# An antibody Fv against a bacterial anti-sigma factor antagonist

Target, the anti-sigma factor antagonist: MMFSKTVEGDAIRIEISGQLDSMTAPELRPSFEALLQENPKRIVLDLSGLRLIDSSGVGAIVSLFKQVRAAGGAFEVVGVQGQPRSIFQVLRLDRVFNIA

Starting Fv, with heavy chain (HC) and light chain (LC) each numbered sequentially: VH: DVQLQESGPSLVKPSQTLSLTCSVTGDSVTSDYWSWIRKFPGNRLEYMGYVSKSGSTYYNPSLKSRISITRDTSKNQYYLDLNSVTTEDTATYYCANFDLDYWGQGTLVTVSA VL: DIVLTQSPATLSVTPGNSVSLSCRASQSVLISLHWYQQKSHESPRLLIKYASERESGIPSRFRGRGRGTRFRLSINSVETEDFGMYFCQQAFTRNFTFGGGTKLEIK

All structures and binding outcomes here are computed, and none comes from a measurement.

## The light-chain loops and their heavy-chain neighbours

The first variant, LC Arg94Ile, gives a large predicted loss against the starting design, which remains the incumbent. In CDR-L3, the arginine forms a salt bridge with target Asp21; with isoleucine, the Fv has no reliable placement on the target. A short, branched side chain probably lacks the reach and polarity that this loop favors.

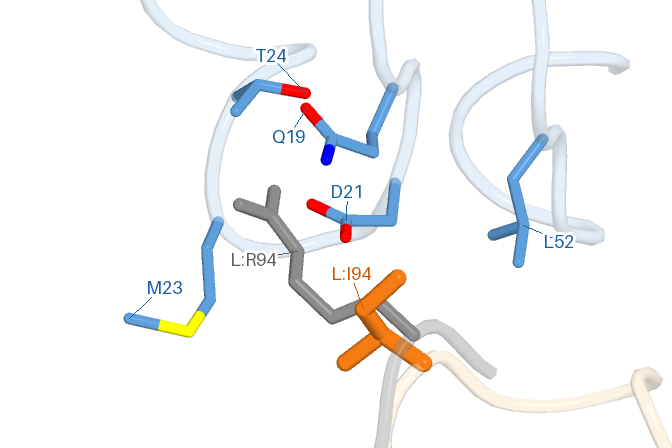
LC Arg94Ile near target Gln19, Asp21 and Leu52, with the old side chain gray, the new one orange and target residues blue. Dashes in these pictures mark polar contacts in a single prediction; the description keeps to bonds found in a majority of the models.

Together, HC Tyr33Gln, LC Glu53Lys and LC Phe92His are predicted to bind far more weakly. Tyr33 lies against target Arg51, Glu53 has no consistent partner, and Phe92 covers target Asp54 and Ile87 while its backbone hydrogen-bonds to Gln83. The variant's docking is uncertain. Losing aromatic packing may matter, but the mutations cannot be judged separately.

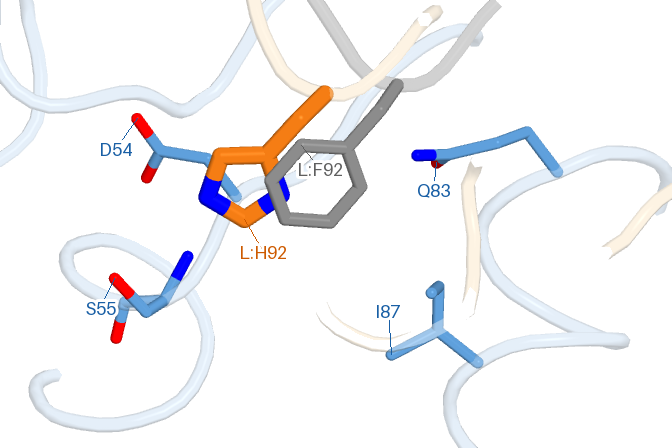
LC Phe92His beside target Asp54, Ser55, Gln83 and Ile87.

With LC Ile31Leu, predicted affinity falls steeply. The CDR-L1 isoleucine rests on Ser86 and Val90 of a target helix, whereas the leucine variant finds no convincing binding mode. The two are isomers, so shape is the likely issue: leucine carries its bulk farther from the backbone.

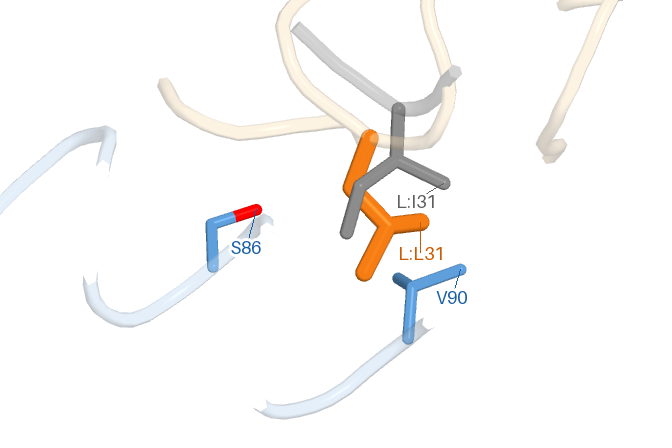
LC Ile31Leu beside target Ser86 and Val90.

LC Phe96Pro is predicted to be very harmful. This CDR-L3 phenylalanine makes a hydrophobic contact with target Leu52, and without it the complex cannot be modelled with confidence. Proline offers much less surface and may also distort the loop.

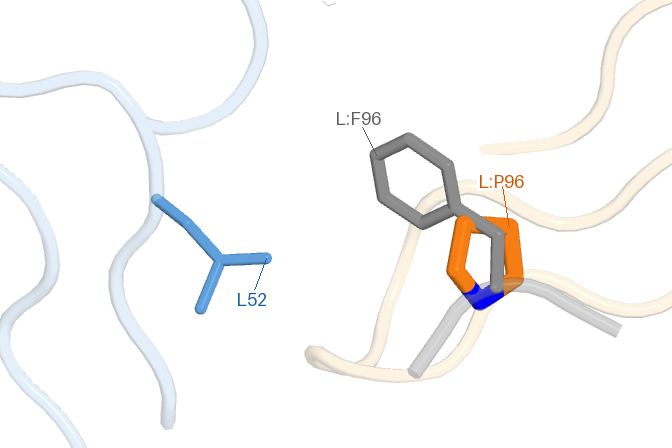
LC Phe96Pro next to target Leu52.

Predicted binding is also much weaker with LC Ile31Tyr. The isoleucine's fit against target Ser86 and Val90 gives way to an ill-defined complex. Taken with leucine, this suggests little room for a side chain that projects far toward the helix.

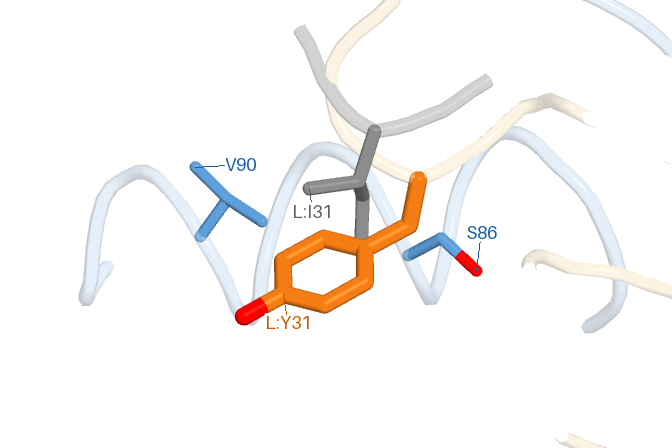
LC Ile31Tyr facing target Ser86 and Val90.

Next door, LC Ser32Leu brings a large predicted loss. The serine only grazes target Gln83, Ser86 and Ile87, yet replacing it leaves no dependable docking. A small residue may be what lets the helix approach so closely.

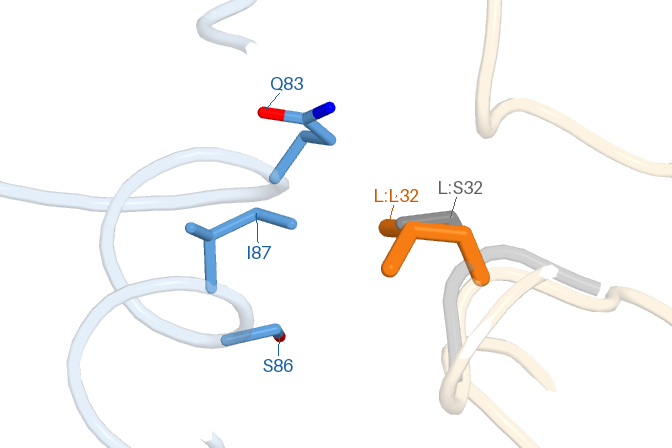
LC Ser32Leu near target Gln83, Ser86 and Ile87.

## The patch around target Leu52

HC Phe98Gln is predicted to bind much more weakly. The CDR-H3 ring lies against target Arg51 and Leu52, and the glutamine variant has no trustworthy placement. A flexible amide is probably a poor substitute for a flat, nonpolar face that can cover both a leucine and an arginine's aliphatic stem.

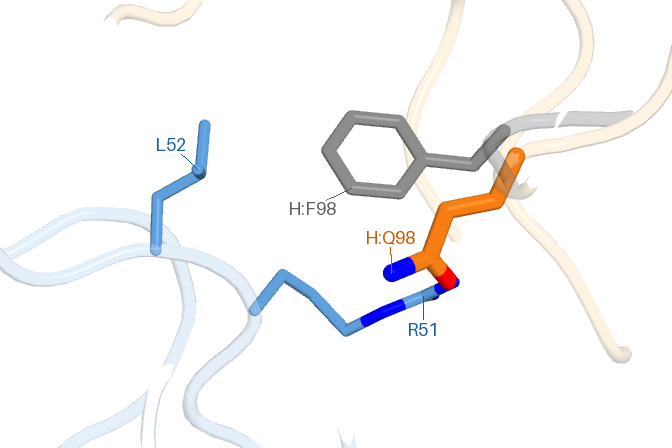
HC Phe98Gln near target Arg51 and Leu52, with the variant laid onto the incumbent's pose.

For LC Phe96Lys, predicted affinity drops sharply. The ring that meets target Leu52 is gone, and the docking again becomes uncertain. Lysine is long but charged, and its result alongside proline's suggests a need for broad hydrophobic surface here.

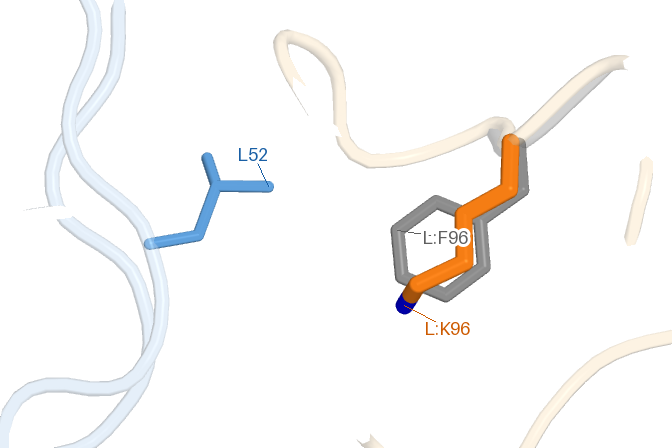
LC Phe96Lys next to target Leu52.

## The helix from target Gln83 to Val90

LC Glu53Gln is predicted to be harmless, with no real gain, and the starting design stays the incumbent. Neither side chain at this CDR-L2 position holds a lasting target contact, so the charge appears dispensable in this design.

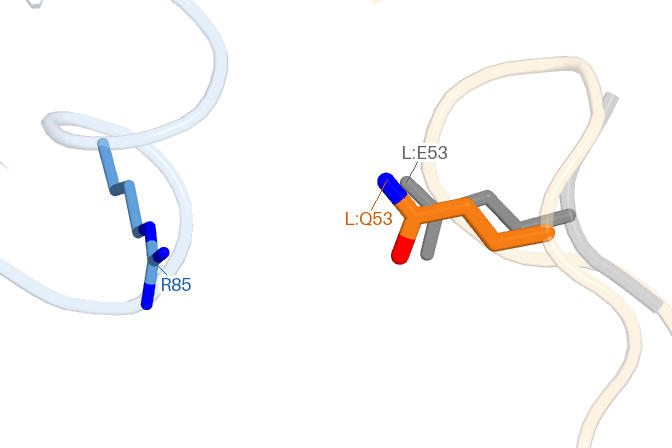
LC Glu53Gln near target Arg85.

LC Ile31Val gives a large predicted gain and becomes the incumbent. Valine meets the same target residues, Ser86 and Val90, so the contacts alone do not explain the change. It keeps isoleucine's beta branch with one carbon fewer, which plausibly eases a tight fit that leucine and tyrosine would aggravate.

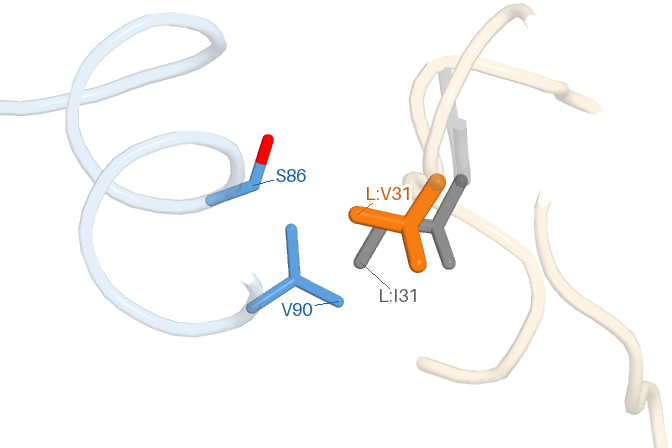
LC Ile31Val against target Ser86 and Val90.

On that background, LC Leu30Ile is predicted to bind more tightly and is carried forward. Leucine reaches target Ile87, Val90 and Leu91, while isoleucine retains only Ile87. LC Ser32 gains a hydrogen bond to target Gln83, but HC Tyr50 loses its bond to target Gln19, and LC Arg94 its salt bridge with target Asp21. The Fv may be settling differently against the helix; evidently that salt bridge is not essential in the models.

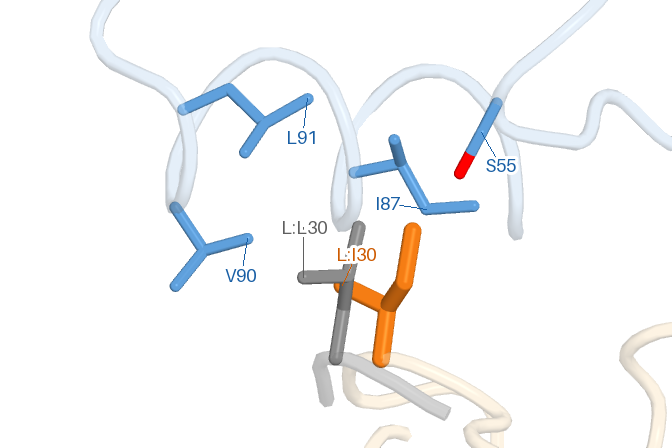
LC Leu30Ile among target Ser55, Ile87, Val90 and Leu91.

Predicted affinity rises with HC Ser52Asp, LC Ser32Ala and LC Thr93Leu combined, making this variant the incumbent. HC position 52 has no persistent target contact before or after. Ala32 trades the serine's hydrogen bond to target Gln83 for packing against it, and stays small. Thr93 brushes target Leu52, and Leu93 brushes Asp54 as well. No single mutation can be credited.

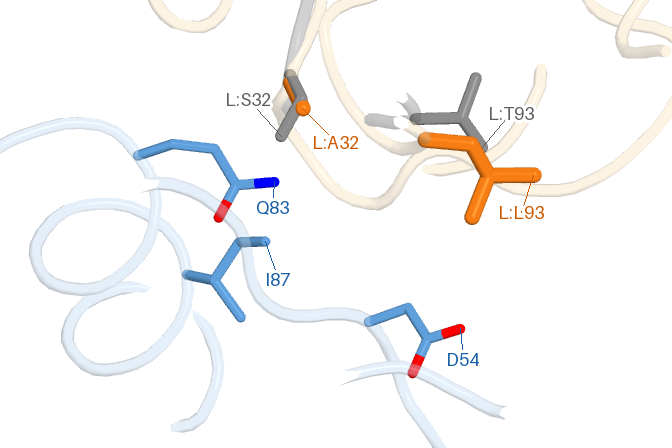
LC Ser32Ala and LC Thr93Leu near target Asp54, Gln83 and Ile87.

The combination of HC Tyr33His, LC Ile30Leu and LC Ala91Gly is a large predicted loss, and the incumbent stands. His33 still meets target Arg51, Leu30 still meets Ile87, and Gly91 keeps the backbone hydrogen bond to Gln83. LC Arg94 even regains its salt bridge with target Asp21, although LC Ala32 loses its packing on Gln83. Undoing the earlier gain at position 30 may contribute, as may a smaller ring or a looser loop, but these causes cannot be separated.

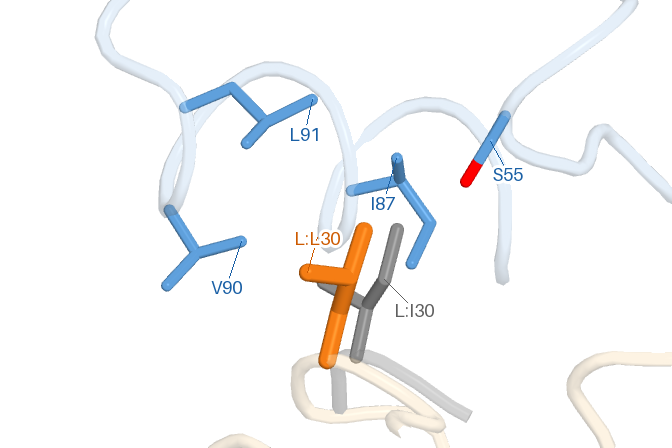
LC Ile30Leu among target Ser55, Ile87, Val90 and Leu91.

## CDR-L3 and the target's polar loops

LC Phe92Leu is predicted to be helpful and joins the incumbent. Phenylalanine covers target Asp54 and Ile87; leucine keeps Asp54, gives up Ile87 and restores a backbone hydrogen bond to Gln83 that the preceding design lacks. LC Leu93 also comes to rest on target Asp21. A smaller side chain that remains nonpolar may let the loop seat better.

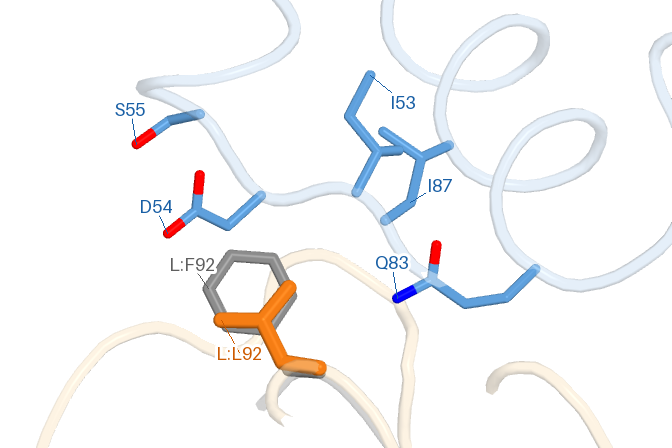
LC Phe92Leu near target Ile53, Asp54, Ser55, Gln83 and Ile87.

Predicted binding is weaker with LC Arg94Thr, which is not kept. By now the arginine lies against target Gln19, whereas threonine only skims Gln19, Asp21 and Leu52. The bond from LC Leu92 to target Gln83 and the packing of LC Leu93 on target Asp21 both disappear. Threonine, like isoleucine, is short and beta-branched, so arginine's length and its support of the loop may count for more than any salt bridge.

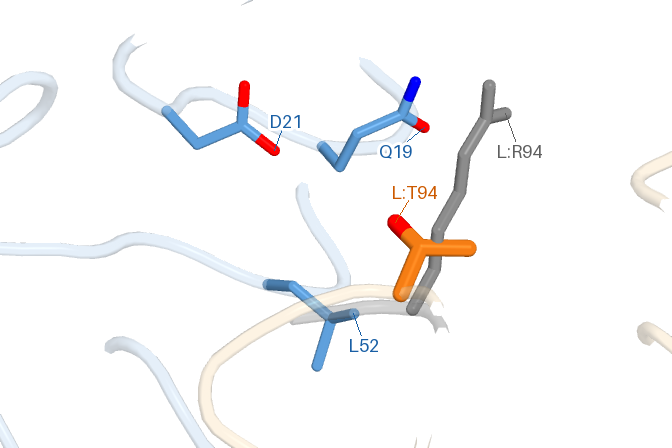
LC Arg94Thr near target Gln19, Asp21 and Leu52.

## The CDR2 tyrosines

HC Tyr50Phe leaves predicted affinity about level, so the incumbent stays. Either ring makes only glancing contact with target Gln19, which gains a hydrogen bond from LC Arg94 in the variant. The hydroxyl, having already lost its bond to Gln19, seems to add little.

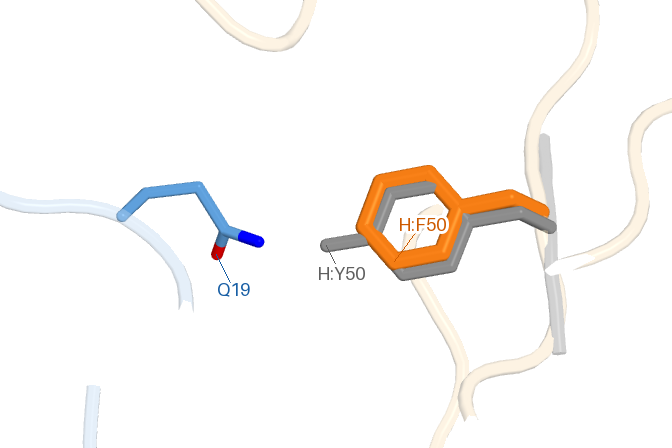
HC Tyr50Phe beside target Gln19.

LC Tyr50His is predicted to be roughly neutral and is not adopted. Tyrosine covers target Gly82, Gln83 and Ser86 and hydrogen-bonds to the Gln83 backbone, while histidine keeps just the packing on Gln83 and Ser86. A hydrogen bond that LC Glu53 makes to target Ser86 in the incumbent also goes. A ring against the helix may suffice, with these polar bonds adding little net benefit.

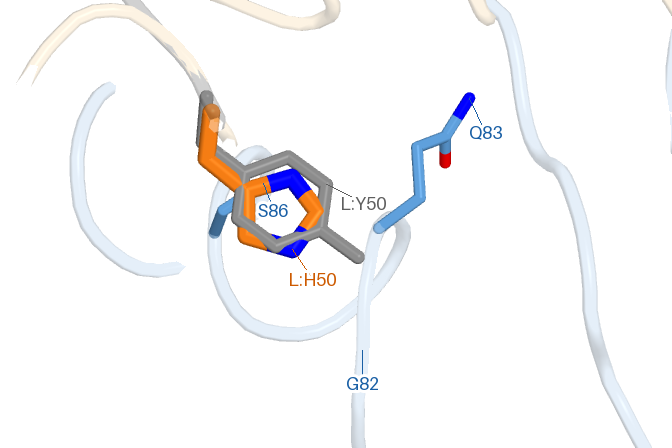
LC Tyr50His against target Gly82, Gln83 and Ser86.

## The complex and the target's preferences

The best design carries HC Ser52Asp and LC Leu30Ile, Ile31Val, Ser32Ala, Phe92Leu and Thr93Leu. It is predicted to bind far more tightly than the starting Fv, with a confidently modelled interface.

Its sequence: VH: DVQLQESGPSLVKPSQTLSLTCSVTGDSVTSDYWSWIRKFPGNRLEYMGYVDKSGSTYYNPSLKSRISITRDTSKNQYYLDLNSVTTEDTATYYCANFDLDYWGQGTLVTVSA VL: DIVLTQSPATLSVTPGNSVSLSCRASQSVIVALHWYQQKSHESPRLLIKYASERESGIPSRFRGRGRGTRFRLSINSVETEDFGMYFCQQALLRNFTFGGGTKLEIK

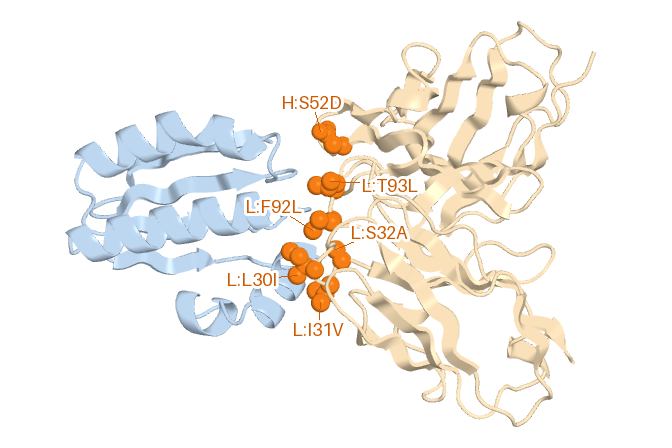
The whole final complex, with the target pale blue, the binder pale orange and side chains that differ from the start as orange spheres.

Against the target helix, the predictions favor compact side chains: isoleucine at LC 30 on Ile87, valine at LC 31 on Ser86, Ile87 and Val90, and a small residue at LC 32. Tyrosine or histidine serves at LC 50, and framework LC Arg67 also touches Val90. Target Gln83 takes backbone hydrogen bonds from LC 91 and 92, with leucine preferred over phenylalanine at 92.

Around target Arg51 and Leu52, the predictions favor keeping the rings of HC Phe98 and LC Phe96. HC Tyr33 lies on Arg51 too, though it is never changed alone, and the untested HC Asp32 and Asp99 form salt bridges with that arginine. Near target Gln19 and Asp21, a long arginine at LC 94 is preferred.

The models argue against leucine or tyrosine at LC 31, bulk at LC 32, short beta-branched residues at LC 94, and polar residues or proline in place of the rings over target Leu52. Overall, they favor a close nonpolar fit over the retention of every side-chain hydrogen bond or salt bridge.